The nanobody studied here covered a patch of β-strands and neighboring loops on its target, probable small nuclear ribonucleoprotein G. This surface offered hydrophobic side chains, exposed backbone groups and charges of both signs. All structures and effects described here were predicted, and none came from measurement.

Target sequence: MTFGKQADPDLTKLLDKKLAIKLNGNRTVHGILRGFDTFMNIALKDTVEVVSPTEKYEIGMVIIRGNSILLMEPLESMAYVPKTE

Starting nanobody: QVKLQESGGGLVQPGESLTLSCAVSVRLSSFVVLGWYRQAPGKQREMVASIMITGGTNYLDSVKGRFTVSRDNTKNTVKLQMNSLKPEDTAIYYCNANGARGRRSLEYWGQGTQVTVSS

Computed backbone of the complex, before any changes:
Amino acid sequence: MTFGKQADPDLTKLLDKKLAIKLNGNRTVHGILRGFDTFMNIALKDTVEVVSPTEKYEIGMVIIRGNSILLMEPLESMAYVPKTE
Amino acid sequence: QVKLQESGGGLVQPGESLTLSCAVSVRLSSFVVLGWYRQAPGKQREMVASIMITGGTNYLDSVKGRFTVSRDNTKNTVKLQMNSLKPEDTAIYYCNANGARGRRSLEYWGQGTQVTVSS
């Protein structure tokens, strides 16, 4: 499914939720949505790049350019428990 | 170590304005997302406003048009202008910052400042 601006979910409702993001080049990242802008650039926390079912890399806090996003979906576990510092 | 300190809370009447300020002990460019959360008694903490390092902002639907988040990189402060305050805006407001050190995500919270809007 191709992700586009006119088909965008309400990203405000996805704040603080763990998402799976499919990117150009058949790449997938998982991370917690912490911010976005009107160009669909998004900030993800605790981000993991999923190269294969058995090969994953922690990549931390990242900004994903909106034009690189092919698909965005909530993971089945929607709960995010904020840390208290 | 990184420290966030909120100020500007208080008791106000409905329709009045307040400006919250968050003093940050390091450069704001160290963070990807800066923002404000609030928590009312008996409720879950919720995002109120955020600002990305790119300049993009987002707001909780119920405050959109009334609240404005901004940052001052020279003073290392994040501000929340709250206009047309309502009793339902009563909460402890927390400054929040998200950044990274290498491949680690780091999240920081202030201790909060109370905002009370009388009914």

Residues were numbered sequentially along each chain, not by an antibody scheme, and those not marked as the target's belong to the nanobody. Each variant was made from, and compared with, the best design so far, called the template.

## Variant 1: Ser105Leu

Our model suggested that Ser105Leu greatly hindered recognition of the target. In CDR3, Ser105 had hydrogen-bonded to the backbone of target Asp46 and Met61, whereas the variant could not be placed reliably. Leucine is larger and has no hydroxyl, so it probably could not fill this polar role. The starting design remained the template.

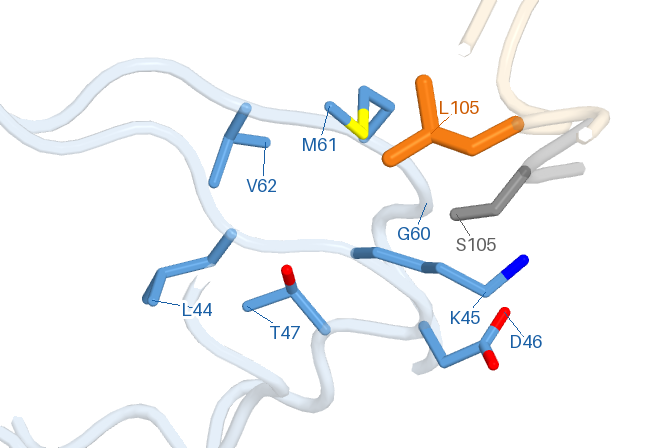
Ser105Leu overlaid on the template's pose near target Asp46 and Met61, with the old side chain gray, the new one orange and target residues blue. The close-ups each come from a single predicted structure, whose polar contacts are dashed; the text counts only contacts that most of the models share.

## Variant 2: Val32Ala+Gly99Pro

Following Val32Ala+Gly99Pro, the nanobody was predicted to bind more weakly, and the pair was dropped. Ala32 in CDR1 still lay against target Met61 and Ile63, and Pro99, like the glycine, only grazed that methionine. However, Arg103 lost its backbone hydrogen bond with target Gly60, and Glu107 its salt bridge with target Lys45, although Ser105 gained a bond to that lysine. Proline may have reshaped CDR3, but neither mutation was tested alone.

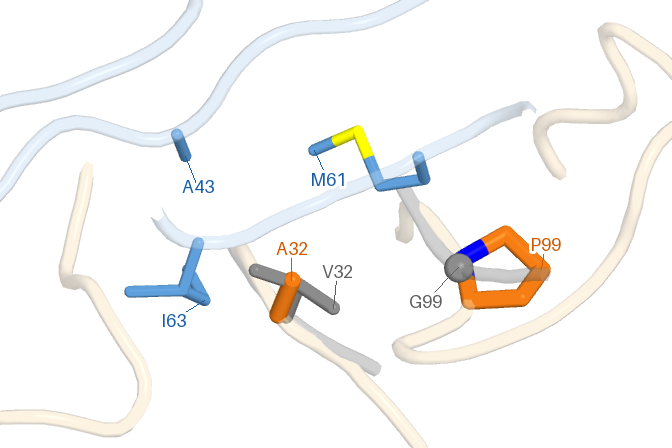
Val32Ala+Gly99Pro with target Ala43, Met61 and Ile63.

## Variant 3: Met52His+Glu107Tyr

In the model, Met52His+Glu107Tyr seemed highly unfavorable to binding and was discarded. Met52 in CDR2 had rested on target Gly35, Phe36, Ile42 and Ile63, while Glu107 had formed salt bridges with target Arg34 and Lys45. No dependable pose emerged, and losing either the hydrophobic chain or the negative charge could have been responsible.

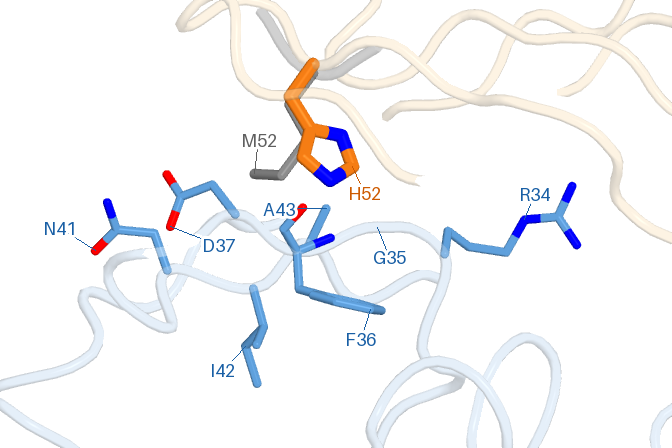
Met52His overlaid on the template's pose near target Gly35, Phe36 and Ile42.

## Variant 4: Asn98Tyr

Asn98Tyr was computed to be unfavorable for binding and was not kept. Asn98 in CDR3 had sat against target Met61, but with tyrosine the nanobody's position became uncertain. An aromatic ring may have been difficult to fit there.

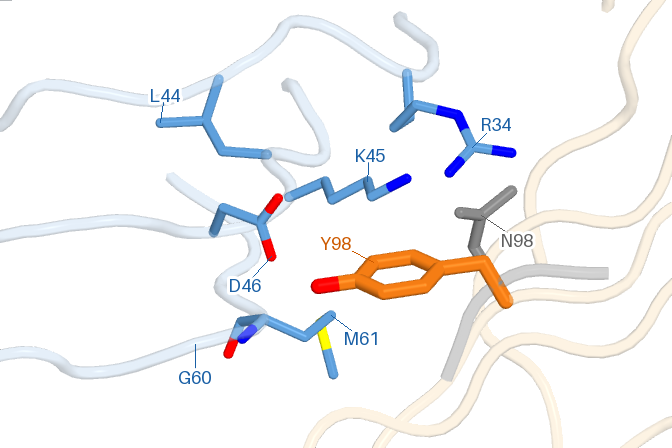
Asn98Tyr with target Arg34, Lys45 and Met61.

## Variant 5: Thr57Val+Glu107Trp

Our model suggested that Thr57Val+Glu107Trp severely impaired recognition, so the template stood. Thr57 had only brushed target Phe36, while tryptophan could not replace the salt bridges of Glu107. No trustworthy complex was obtained. Both variants lacking this glutamate fared badly, hinting that its charge mattered, though each carried a second mutation.

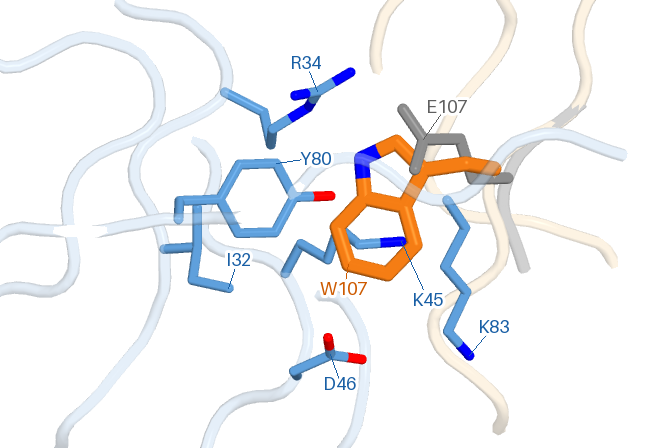
Glu107Trp overlaid on the template's pose near target Arg34 and Lys45.

## Variant 6: Thr54Leu+Gly56Arg

Following Thr54Leu+Gly56Arg, the nanobody was expected to bind far more weakly, and both mutations were dropped. In CDR2, Thr54 had lightly touched target Asp37 and Ile63, and Gly56 had skimmed target Phe36 and Asp37. The larger side chains may have crowded the loop, but without a reliable pose the cause stayed open.

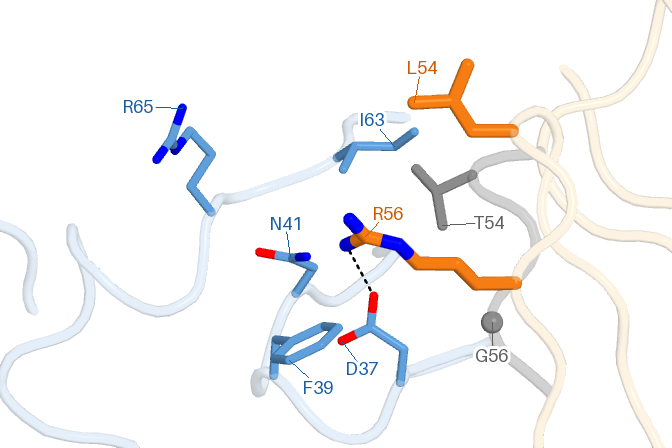
Thr54Leu+Gly56Arg with target Asp37, Asn41 and Ile63.

## Variant 7: Met52Ser

Placed in the template, Met52Ser seemed strongly unfavorable to predicted binding and was rejected. The variant found no convincing position on the target. Short, polar serine probably could not cover the hydrophobic surface around target Phe36 and Ile42 as methionine had, a reading consistent with the earlier histidine variant.

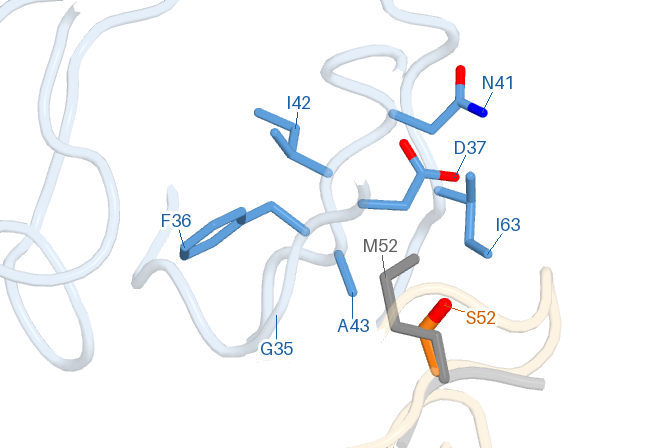
Met52Ser with target Phe36, Ile42 and Ile63.

## Variant 8: Phe31Leu

Phe31Leu was favorable for modelled binding, and this variant became the template. Neither side chain at this CDR1 position made lasting contact with the target. Elsewhere, Ile53 took over from Met52 against target Ile63, and Arg103 came to rest on target Ile59. The benefit was presumably indirect, with the smaller leucine letting the loops settle differently.

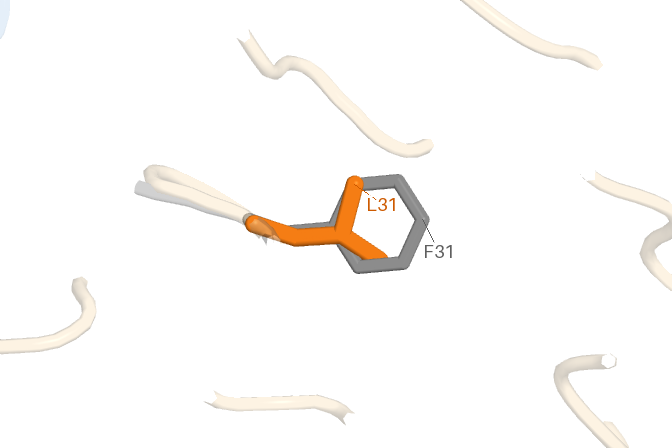
Phe31Leu, with no target residue near enough to be drawn.

## Variant 9: Gly56Leu+Asn98Trp

Our model suggested that Gly56Leu+Asn98Trp sharply reduced recognition, and the Phe31Leu template was retained. Glycine had bordered target Phe36 and Asp37, and asparagine had leaned on target Met61. The new contacts could not be established, but added bulk at either site was a plausible cause.

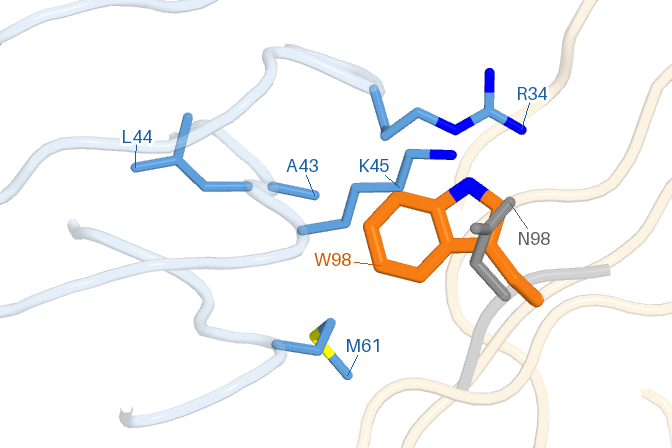
Asn98Trp with target Arg34, Lys45 and Met61.

## Variant 10: Gly56Val

Following Gly56Val, predicted binding was much weaker, and the template stayed unchanged. Although glycine had scarcely met target Phe36 and Asp37, valine alone left the complex poorly defined. Glycine fits tight spaces and permits unusual backbone angles, and either property may have been needed. A residue with little contact can still be hard to replace.

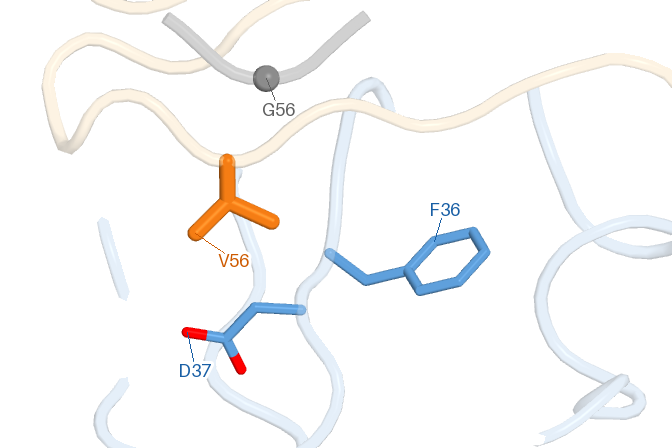
Gly56Val with target Phe36 and Asp37.

## Variant 11: Arg104Ser

Arg104Ser seemed largely inconsequential for computed binding and was not adopted. Arginine had only grazed target Gly60, and serine made similarly faint contact with target Gly60 and Met61. Elsewhere, gains such as a hydrogen bond from Asn98 to target Arg34 came as Ile53 left target Ile63. This CDR3 side chain apparently contributed little.

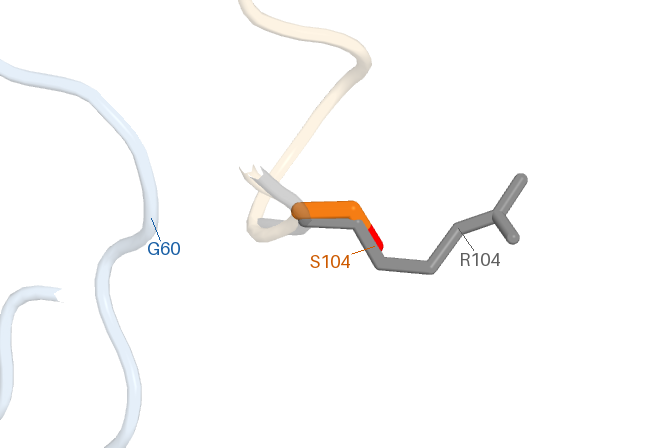
Arg104Ser with target Gly60.

## Variant 12: Asn96Arg

Asn96Arg was predicted to be unfavorable for binding and was set aside. Asn96 in CDR3 had hydrogen-bonded to target Arg34. Arginine bonded to that residue's backbone and formed a salt bridge with target Asp16, but it also put a positive charge beside target Arg34, which lost its hydrogen bond with Tyr37. Repulsion and disturbed neighbors probably outweighed the new bridge.

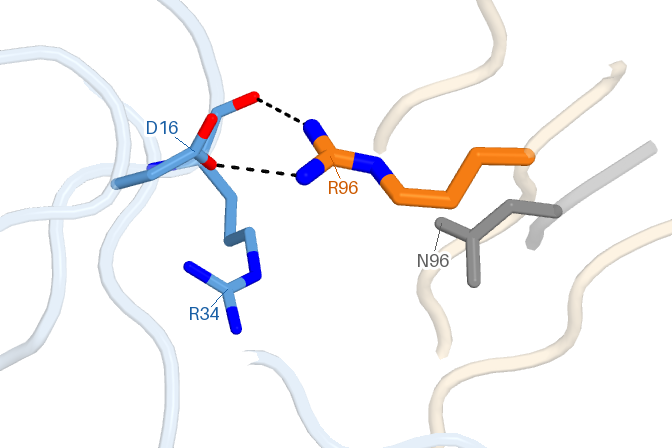
Asn96Arg with target Asp16 and Arg34.

## Variant 13: Asn58Ser

Our model suggested that Asn58Ser enhanced recognition, and it joined Phe31Leu in the template. Serine gave up contact with target Leu15 but kept both the packing on target Phe36 and the hydrogen bond to its backbone. Val33, Met47 and Met52 gained contacts with target Gly35, Phe36 and Asp37, respectively. Although hydrogen bonds to target Asp16 and Asp37 were lost elsewhere, the shorter side chain may have allowed a closer fit along this strand.

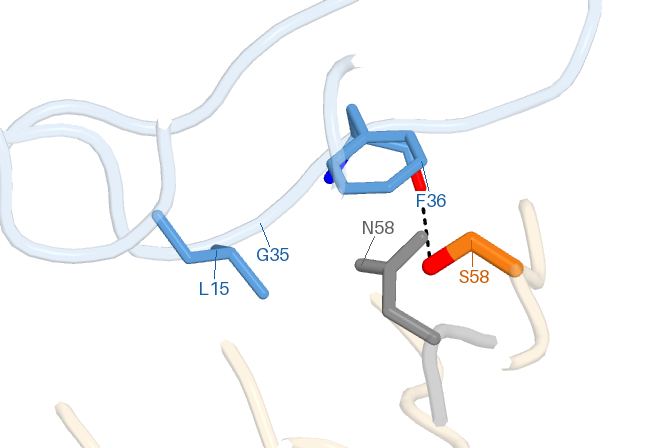
Asn58Ser with target Leu15, Gly35 and Phe36.

## Variant 14: Ser58Arg

Following Ser58Arg, the nanobody was predicted to bind far more weakly, so serine stayed. Arginine lay against target Phe36 and Asp37 but lacked the backbone hydrogen bond, and Met47 parted from target Phe36. The position appeared to suit a short polar group able to bond directly to the strand.

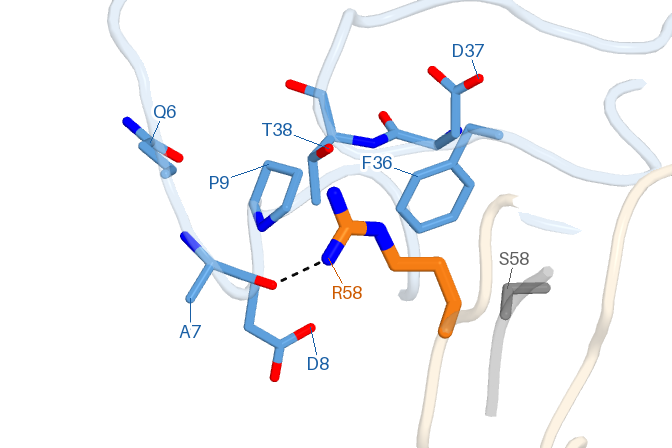
Ser58Arg with target Phe36, Asp37 and Thr38.

## Variant 15: Thr54Ile+Ala100Ser

Placed in the template, Thr54Ile+Ala100Ser seemed favorable to modelled binding, and both mutations were carried forward. Where threonine had hardly reached target Ile63, isoleucine packed against it and target Asn41. Ser100, like alanine, only brushed target Met61, with which Val33 gained contact. Added hydrophobic packing at position 54 was the likelier explanation, but no variant separated the two mutations.

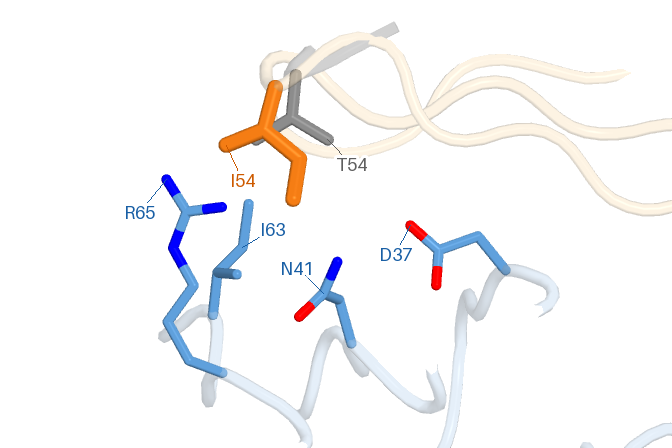
Thr54Ile with target Asn41 and Ile63.

## Variant 16: Val33Lys+Gly56Gln

Val33Lys+Gly56Gln was very unfavorable for predicted binding and was discarded. Val33 had nestled against target Arg34, Gly35 and Met61, and Gly56 had bordered target Asp37. The variant's placement was unreliable. Lysine may have been repelled by the target's arginine, although the valine variant at position 56 suggested that losing glycine could suffice.

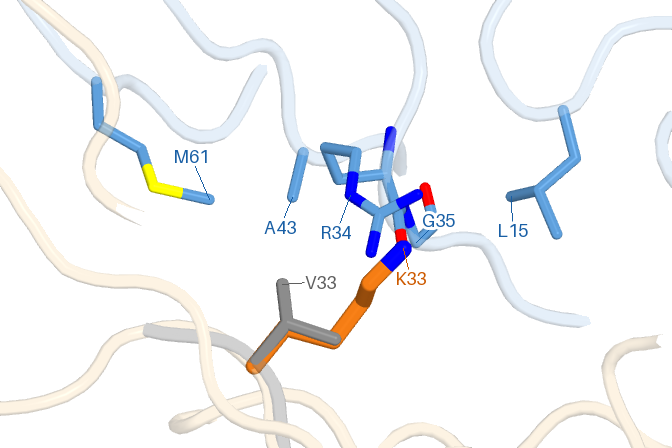
Val33Lys overlaid on the template's pose near target Arg34, Gly35 and Met61.

## Variant 17: Ile54His+Asn96Tyr

Our model suggested that Ile54His+Asn96Tyr greatly hindered recognition, and neither mutation was kept. His54 stayed against target Ile63 and hydrogen-bonded to target Asp37, but no longer packed on target Asn41. Tyr96 lost asparagine's hydrogen bond to target Arg34. Met47 and Met52 also lost packing, and new bonds from Ser105 apparently did not compensate. Either mutation could have been responsible.

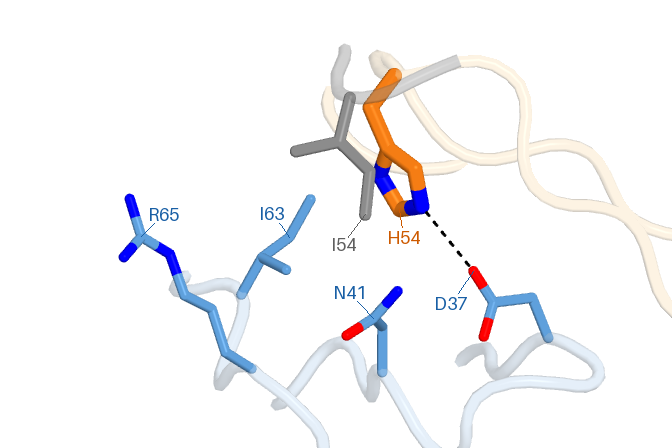
Ile54His with target Asp37, Asn41 and Ile63.

## Variant 18: Asn98His

Following Asn98His, computed binding was much weaker, and the template stood. Histidine preserved asparagine's hydrogen bond to target Arg34 and its packing on target Arg34 and Met61. However, that arginine lost its contact with Val33 and its hydrogen bond with Asn96. The ring may have disturbed its neighbors, in keeping with the tyrosine and tryptophan variants.

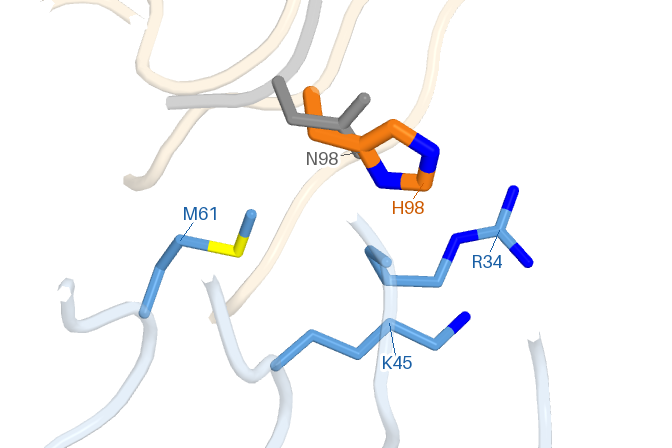
Asn98His with target Arg34, Lys45 and Met61.

## The resulting design

The best design was Phe31Leu+Thr54Ile+Asn58Ser+Ala100Ser, predicted to bind far better than the starting nanobody, with a confidently modelled interface.

Final nanobody: QVKLQESGGGLVQPGESLTLSCAVSVRLSSLVVLGWYRQAPGKQREMVASIMIIGGTSYLDSVKGRFTVSRDNTKNTVKLQMNSLKPEDTAIYYCNANGSRGRRSLEYWGQGTQVTVSS

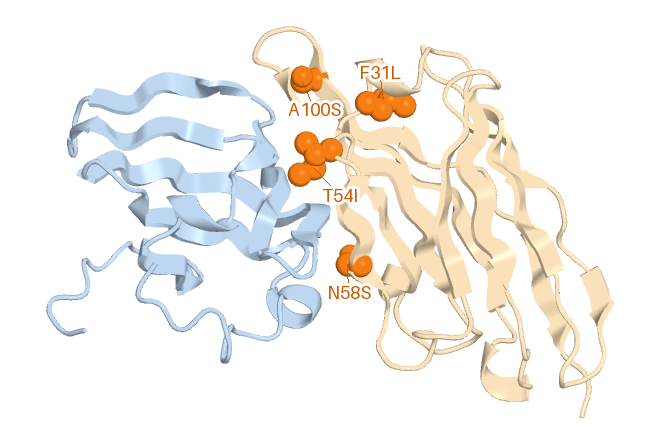
The final complex, with the target pale blue, the nanobody pale orange and side chains that differ from the start as orange spheres.

For this target, the predictions favored aliphatic side chains over the strands: Val32 and Val33 on target Met61, Met47 and Met52 around target Phe36, and Ile54 on target Asn41 and Ile63. They favored small hydroxyl groups at positions 58 and 105, bonding to the backbone of target Phe36 and Asp46, respectively. Target Arg34 was best served by hydrogen bonds from Tyr37, Asn96 and Asn98, with acidic Glu107 bridging it and target Lys45. Leucine at position 31 appeared to help indirectly.

The predictions argued against positive charge beside target Arg34, rings at position 98, long side chains at 58 and 105, polar replacements for Met52, and replacing Gly56. Less directly, they also argued against giving up the charge of Glu107.